Scientist: What surface does the binder cover on this flavodoxin domain-containing protein from the Terrabacteria group? Here are the sequences.

Target: MNQKNLAIRYFSKTGSIKKLAEAMAKQIHVEALDVTHPVSKADILFLGASVYWFGLDPSVKEFVKTLRPEQVKKVVIFSTSAFMERAYSELKELLEKQHIEVVTRHFYCHDRFLYFHPDCPTLEDVSDAMRFAKVLSEKLD

Starting binder: SLEKLKEAELKRIDAGGEGLEKELKEFLKEAEKRRKDGSKDYKKRVKDMLAEFSKMFEQLKKRREEVEALN

Backbone model:
């Protein structure tokens, strides 16, 4: 009776967010799609993006503008960056302007960047993202 | 050998530095294009990003010193 509608949407410039999104999708048995794909209905939307130079990519901002609280009940954020996590707060601000609840628990790990963090996201990071998606899909209501 | 391992790591550090300089140049080009938006938050973001670049250059400098000191 109370089976949740789950969705995963991502924007991935380097492939790292896509890697996390696809692993999460496998874990919770949904398809991971990029932000060019609209969401018709979701109880939980997992939204993955990173902040680049001057903020979120325009495609992410456009995607968020399409979301309505009648279609998407809750958003769970996941992100990567080389050093500082900025995506949660920036996405939360945009989503709250759309009157959508943002779940406080969110996922973050490092991304590789030139000489730095060459192995990131690591296999352990991917495993942690899968567990994160499983736990939240089961416990949020 | 140790000498070959040091040489390889120094080359990786130097390549990382060259890449970082390229990224900084591209960032500064984009910043100039956006300079006229007038937002205090925009100026703060540029300042914060320049601080991040500075930290990355300092980390490369420290790593280079560590590698040069290996025996």
């Amino acid at each position: 009776m109370n089976q949740k509608n789950l969705a995963i949407r991502y924007f991935s410039k380097t492939g790292s967010i896509k890697k996390l999104a696809e692993a999460m999708a496998k874990q919770i048995h949904v398809e991971a799609l990029d932000v060019t794909h609209p969401v018709s209905k979701a109880d939980i939307l997992f939204l993955g993006a990173s902040v680049y130079w001057f903020g979120l990519d325009p495609s992410v901002k456009e995607f968020v503008k399409t979301l309505r609280p009648e279609q998407v009940k809750k958003v769970v954020i996941f992100s990567t960056s080389a050093f500082m996590e900025r995506a949660y707060s920036e996405l939360k601000e945009l989503l709250e302007k759309q009157h959508i609840e943002v779940v406080t628990r969110h996922f973050y790990c490092h991304d590789r960047f030139l000489y730095f963090h060459p192995d990131c996201p690591t296999l352990e990071d991917v495993s942690d993202a899968m567990r994160f998606a499983k736990v939240l899909s089961e416990k949020l209501d | 050998s140790l000498e070959k391992l040091k040489e390889a790591e120094l080359k990786r550090i130097d390549a990382g530095g060259e890449g970082l300089e390229k990224e900084l140049k591209e960032f500064l080009k984009e910043a100039e294009k956006r300079r006229k938006d007038g937002s205090k938050d925009y100026k703060k973001r540029v300042k914060d990003m320049l601080a991040e670049f500075s930290k990355m250059f300092e980390q490369l400098k420290k790593r280079r010193e560590e590698v040069e000191a290996l025996n």

Colleague: Mostly loops rich in aromatic side chains. The binder's two helices lie across target W53 and F54, F83 and M84, and F113 through F116, with the charged target residues R86 and E90 alongside. All structures and binding effects here come from computation, not measurement.

Scientist: With the starting design as the running best, what does L60K do?

Colleague: The predicted effect is strongly negative. Binder L60, in helix 2, rests against target Y115 and F116, and with lysine the complex cannot be modelled reliably. A charged group is probably costly to bury between those rings.

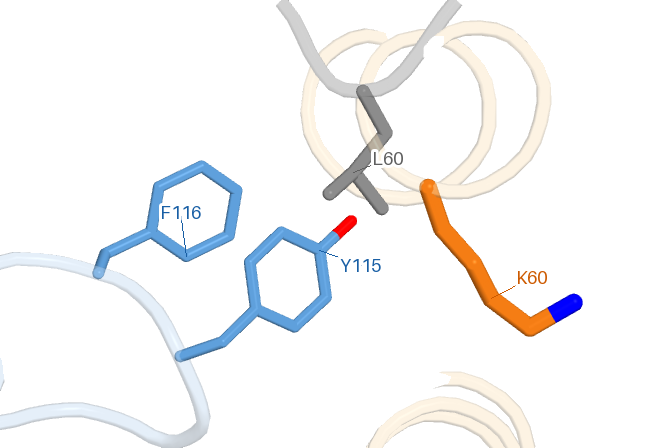
L60K beside target Y115 and F116, with the old side chain gray, the new one orange and target residues blue. Each close-up shows one of several predicted models, with close polar atoms joined by dashes; the discussion ignores those that don't recur across predictions.

Scientist: What about K55M?

Colleague: The calculation favors it, so it becomes the running best. Binder K55, in helix 2, has no lasting contact, whereas methionine reaches target F83. Its flexible, nonpolar chain plausibly suits that ring. Binder E23 also gains a hydrogen bond to target Y52, and binder E52 a salt bridge to target R86, while binder R45 no longer sits near that arginine's like charge.

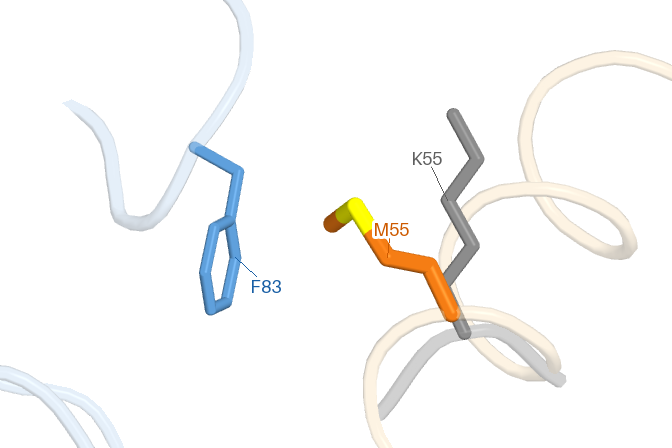
K55M with target F83.

Scientist: And L20F, in helix 1?

Colleague: It is heavily disfavored by the calculation. Binder L20 touches target L114, and phenylalanine extends that to target F113 and F116, but binder E23 loses its hydrogen bond to target Y52. The bulkier ring may disturb the fit despite touching more of the target.

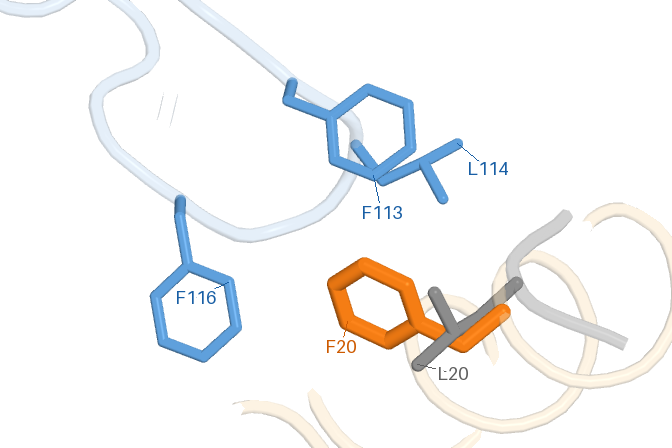
L20F with target F113, L114 and F116.

Scientist: How does E23R+R63Y fare?

Colleague: The pair has a large negative predicted effect. Binder E23, in helix 1, hydrogen-bonds to target Y52 and lies against target W53 and F113. Binder R63, in helix 2, leans on target Y115 and hydrogen-bonds to it. The mutant has no dependable placement, and either the charge reversal or the new ring could be responsible.

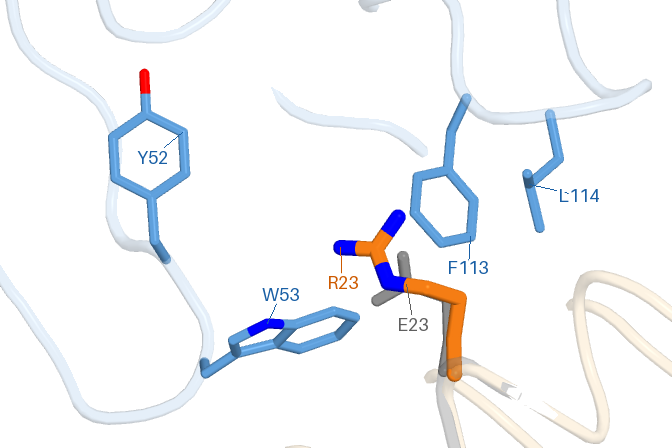
E23R with target Y52, W53, F113 and L114.

Scientist: What happens with R12K+R45D?

Colleague: The calculation disfavors it. In helix 1, binder R12 lies against target Y115, which lysine only grazes. In helix 2, D45 keeps the contact with target F54 but trades a salt bridge to target E90 for one to target R86, leaving it near E90's negative charge. Binder E52 and Q59 gain contact with target F83, but E52 loses its bridge to target R86, and binder R63 its hydrogen bond to target Y115. The two mutations' shares cannot be separated.

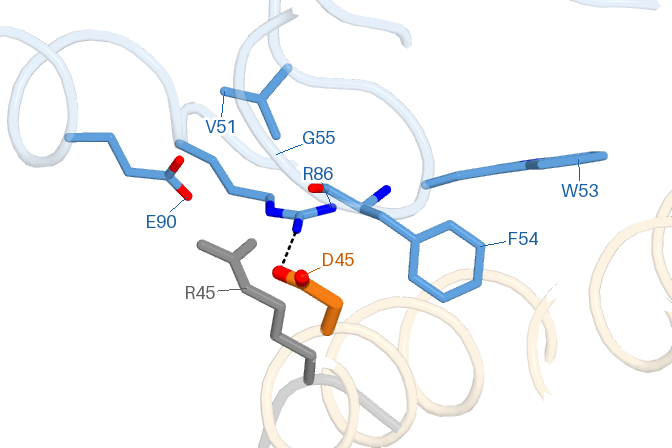
R45D amid target residues including F54, R86 and E90.

Scientist: And R45N+M49T?

Colleague: The predicted effect is neutral, so neither is kept. Binder N45 gives up the salt bridge to target E90 but hydrogen-bonds to the backbone of target F54. Binder T49, also in helix 2, stays against target W53 as methionine does, adding hydrogen bonds to its backbone and to target R86. These new bonds may merely offset what the longer side chains provide.

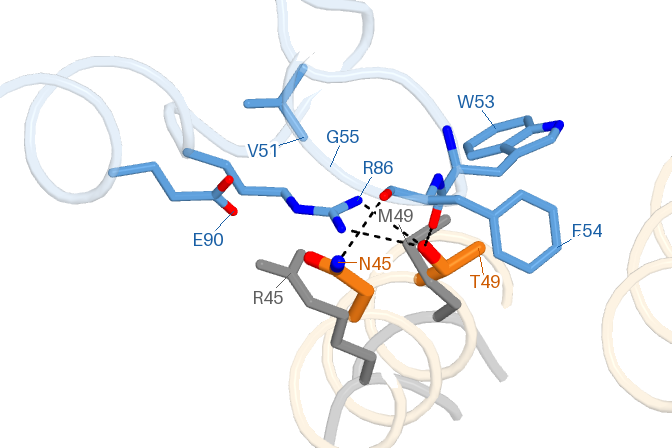
R45N+M49T amid target residues including W53, F54, R86 and E90.

Scientist: What does R12S+R34K give?

Colleague: A sharply negative predicted effect. These helix 1 arginines each meet a ring, binder R12 at target Y115 and binder R34 at target F54, and the mutant yields no trustworthy complex. Both replacements lack the flat guanidinium group that can lie against an aromatic face, though which matters more is unclear.

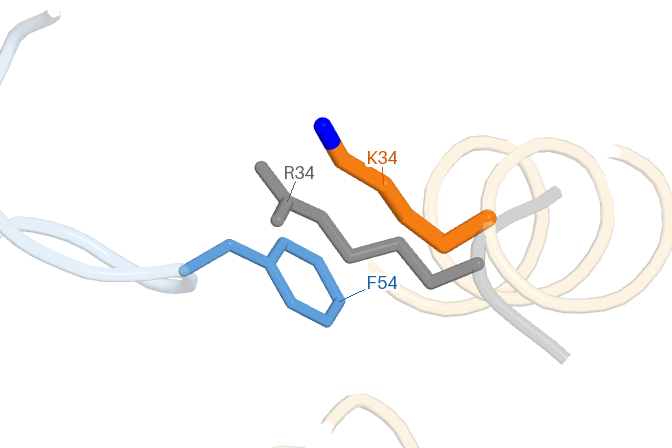
R34K with target F54.

Scientist: How about I13S?

Colleague: This mutant is strongly disfavored. Binder I13, in helix 1, presses against target Y115, and with serine the binding arrangement becomes uncertain. A small polar side chain probably leaves the ring without enough nonpolar cover.

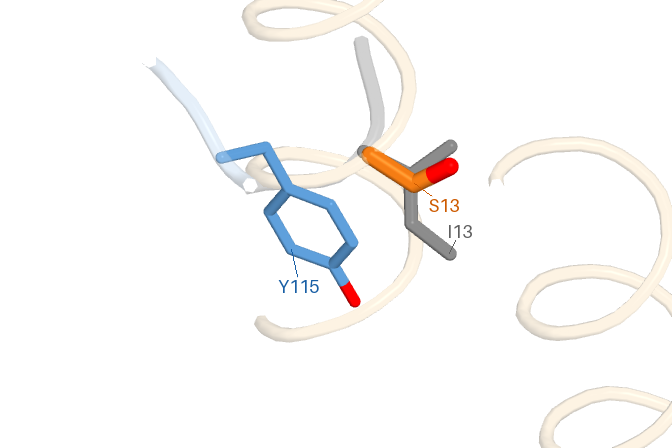
I13S with target Y115.

Scientist: What about E21K+M55K?

Colleague: The predicted effect is negative. Binder position 21, in helix 1, has no persistent contact with either residue. Returning position 55 to lysine loses target F83, and the contacts of binder E23 with target Y52 and binder V46 with target F54 also go. Losing methionine is the likelier cause, though this pair does not isolate it.

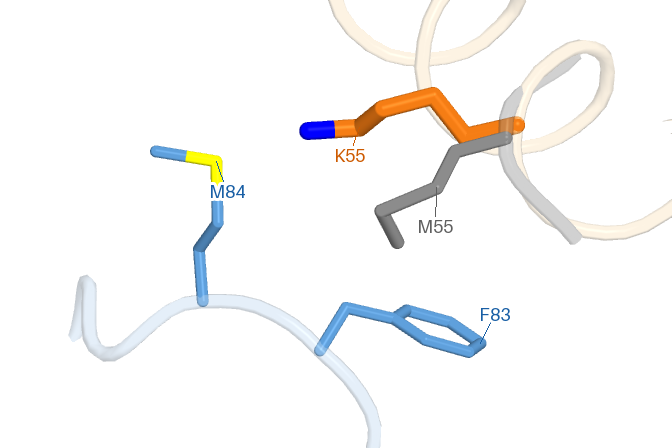
M55K with target F83 and M84.

Scientist: And E52M, in helix 2?

Colleague: The calculation shows no real preference, and glutamate stays. Binder E52 forms a salt bridge with target R86, whereas methionine settles against target F83 and M84. Binder R45 also ends up near target R86's like charge. The nonpolar gain seems to balance the electrostatic loss.

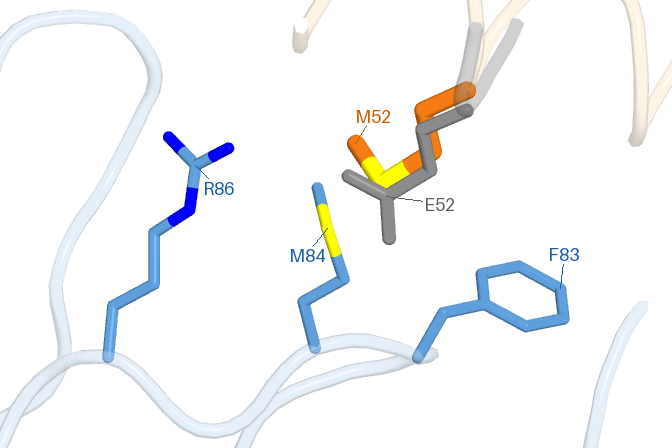
E52M with target F83, M84 and R86.

Scientist: What does Q59K do?

Colleague: Its predicted effect is positive, and it joins K55M in the running best. Binder Q59, in helix 2, touches target F116, while lysine spans both target F116 and F83. Its longer hydrocarbon stem may cover the rings while the charged tip stays near water.

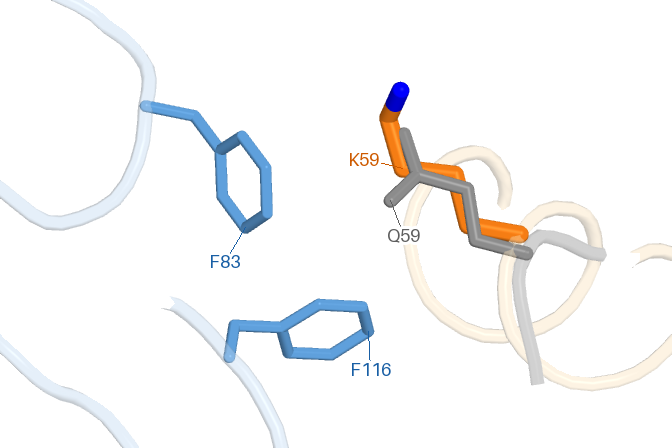
Q59K with target F83 and F116.

Scientist: And L5K?

Colleague: The prediction is essentially unchanged, and the mutation is not carried forward. Neither side chain at this spot early in helix 1 engages the target consistently, which probably explains the tolerance.

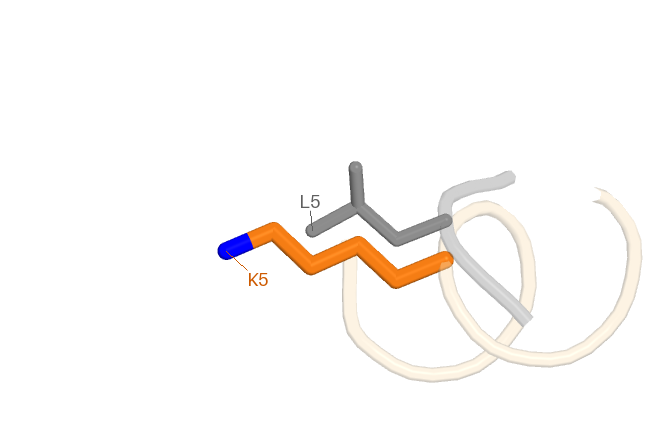
L5K, with no target residue close enough to draw.

Scientist: How does G19W fare?

Colleague: The calculation disfavors it by a wide margin. Binder G19, in helix 1, just brushes target L114. Tryptophan contacts target F113 and L114, but binder L20 loses target L114, binder E23 loses target F113, and binder M49 replaces M55 at target F83. The large ring seems to displace existing contacts.

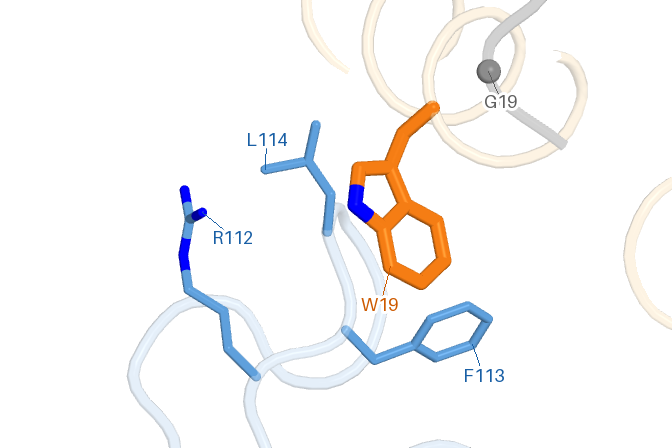
G19W with target R112, F113 and L114.

Scientist: What about M55K on its own?

Colleague: The predicted effect is large and negative. Lysine again fails to hold target F83. Binder K59 loses that ring too, and binder E52 loses its salt bridge to target R86. This isolates the methionine's value and suggests that it also steadies neighboring contacts.

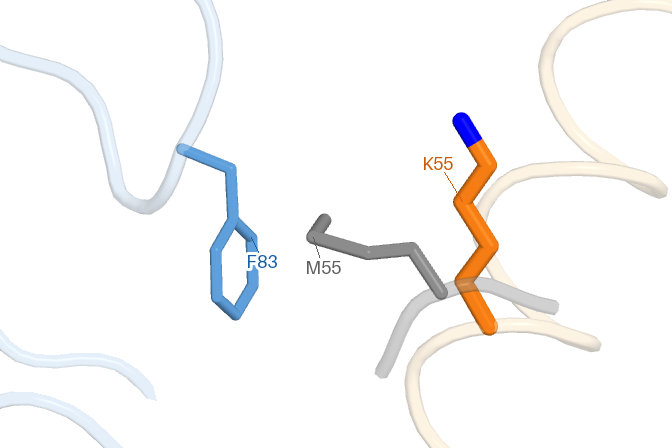
M55K with target F83.

Scientist: And I13V?

Colleague: It is neither favored nor disfavored, so isoleucine stays. Binder V13 still rests on target Y115, with some reshuffling elsewhere, including around target W53. Taken with the serine mutant, this suggests the position needs a nonpolar side chain but can spare one carbon.

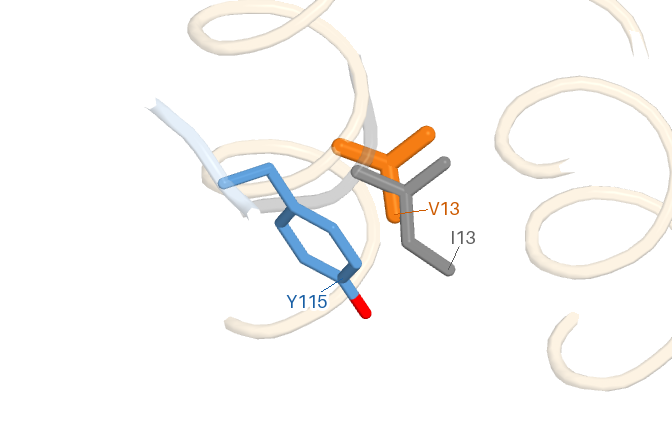
I13V with target Y115.

Scientist: What happens with R12Y?

Colleague: The predicted effect is severely negative. Binder R12 lies along target Y115, but tyrosine leaves the complex without a credible model. Its rigid ring may be unable to fit where the flexible arginine does.

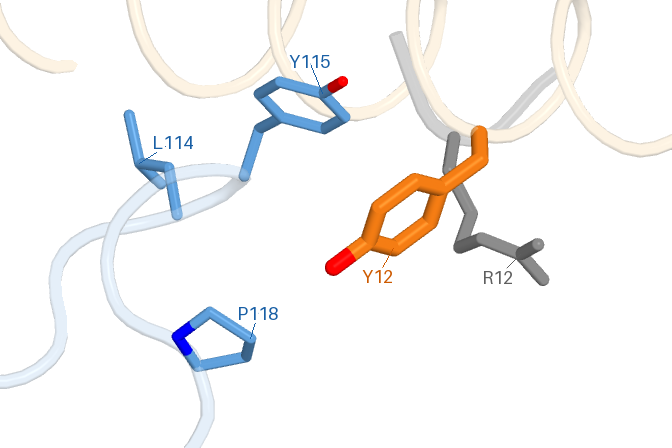
R12Y with target L114, Y115 and P118.

Scientist: And R12L?

Colleague: It is disfavored by the calculation. Binder L12 still touches target Y115, so the contacts do not explain the drop. Since every replacement tried here appears in a disfavored mutant, arginine's combination of reach and a flat, charged tip may be what suits this ring.

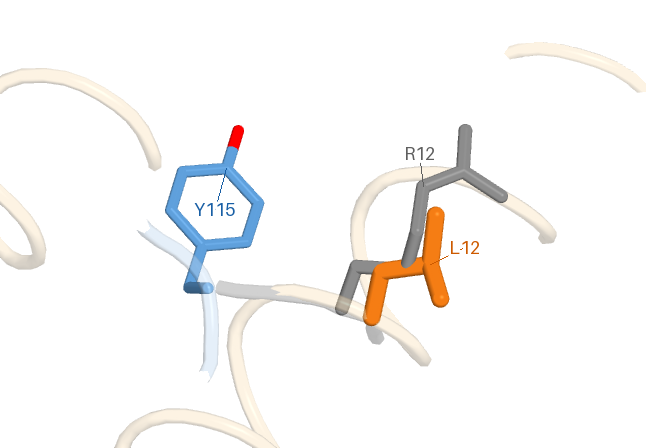
R12L with target Y115.

Scientist: What does K25E+Y42L give?

Colleague: A positive predicted effect, and both mutations enter the running best. Binder position 25, in helix 1, stays out of steady contact. In helix 2, binder Y42 has no regular partner, but leucine reaches target F54, while binder V46 lets go of it. Binder E23 also gains a hydrogen bond to target W53, though that appears in the neutral I13V mutant too. Leucine's nonpolar fit is a plausible explanation, but neither mutation is assessed alone.

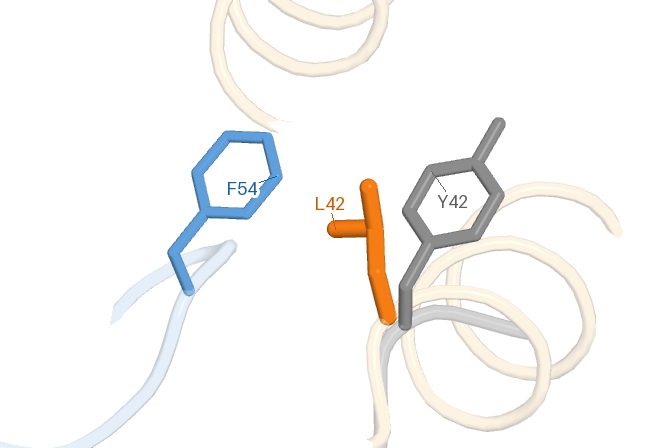
Y42L with target F54.

Scientist: Which design is best overall?

Colleague: The one carrying K25E+Y42L+K55M+Q59K. The calculation favors it greatly over the start, and its interface is modelled with confidence.

Final binder: SLEKLKEAELKRIDAGGEGLEKELEEFLKEAEKRRKDGSKDLKKRVKDMLAEFSMMFEKLKKRREEVEALN

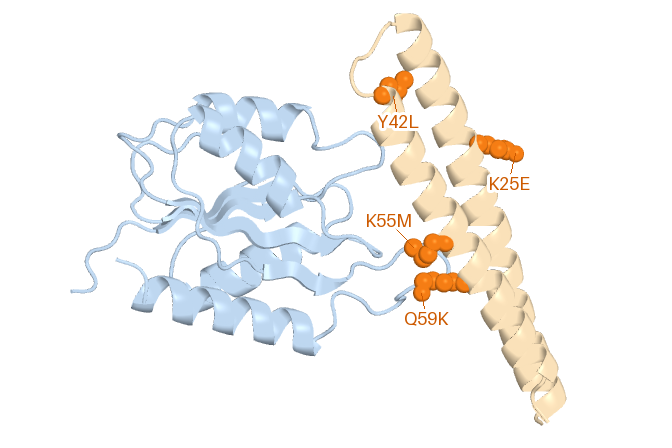
The whole final complex, with the target pale blue, the binder pale orange and side chains that differ from the start as orange spheres.

Scientist: So what does this target want from a binder?

Colleague: The predictions favor close cover of its aromatic loops. Target Y115 is surrounded by binder E9, R12, I13, L60 and R63, with E9 and R63 supplying hydrogen bonds. There, the preference is for arginine at 12, isoleucine or valine at 13, and leucine over lysine at 60. Target F83 and F116 take long, flexible side chains, with methionine at binder position 55 and lysine at 59 favored alongside M56.

Target W53 and F54 are covered by binder residues including F27, R34, L42, M49 and F53, with a hydrogen bond from E23, though these are not probed singly. The salt bridges from binder R45 and E52 appear replaceable when other contacts compensate. The predictions argue against bulky rings at binder positions 12, 19 and 20, serine at 13, and lysine at 55 or 60, and they do not reward added contacts that come at the expense of the existing fit.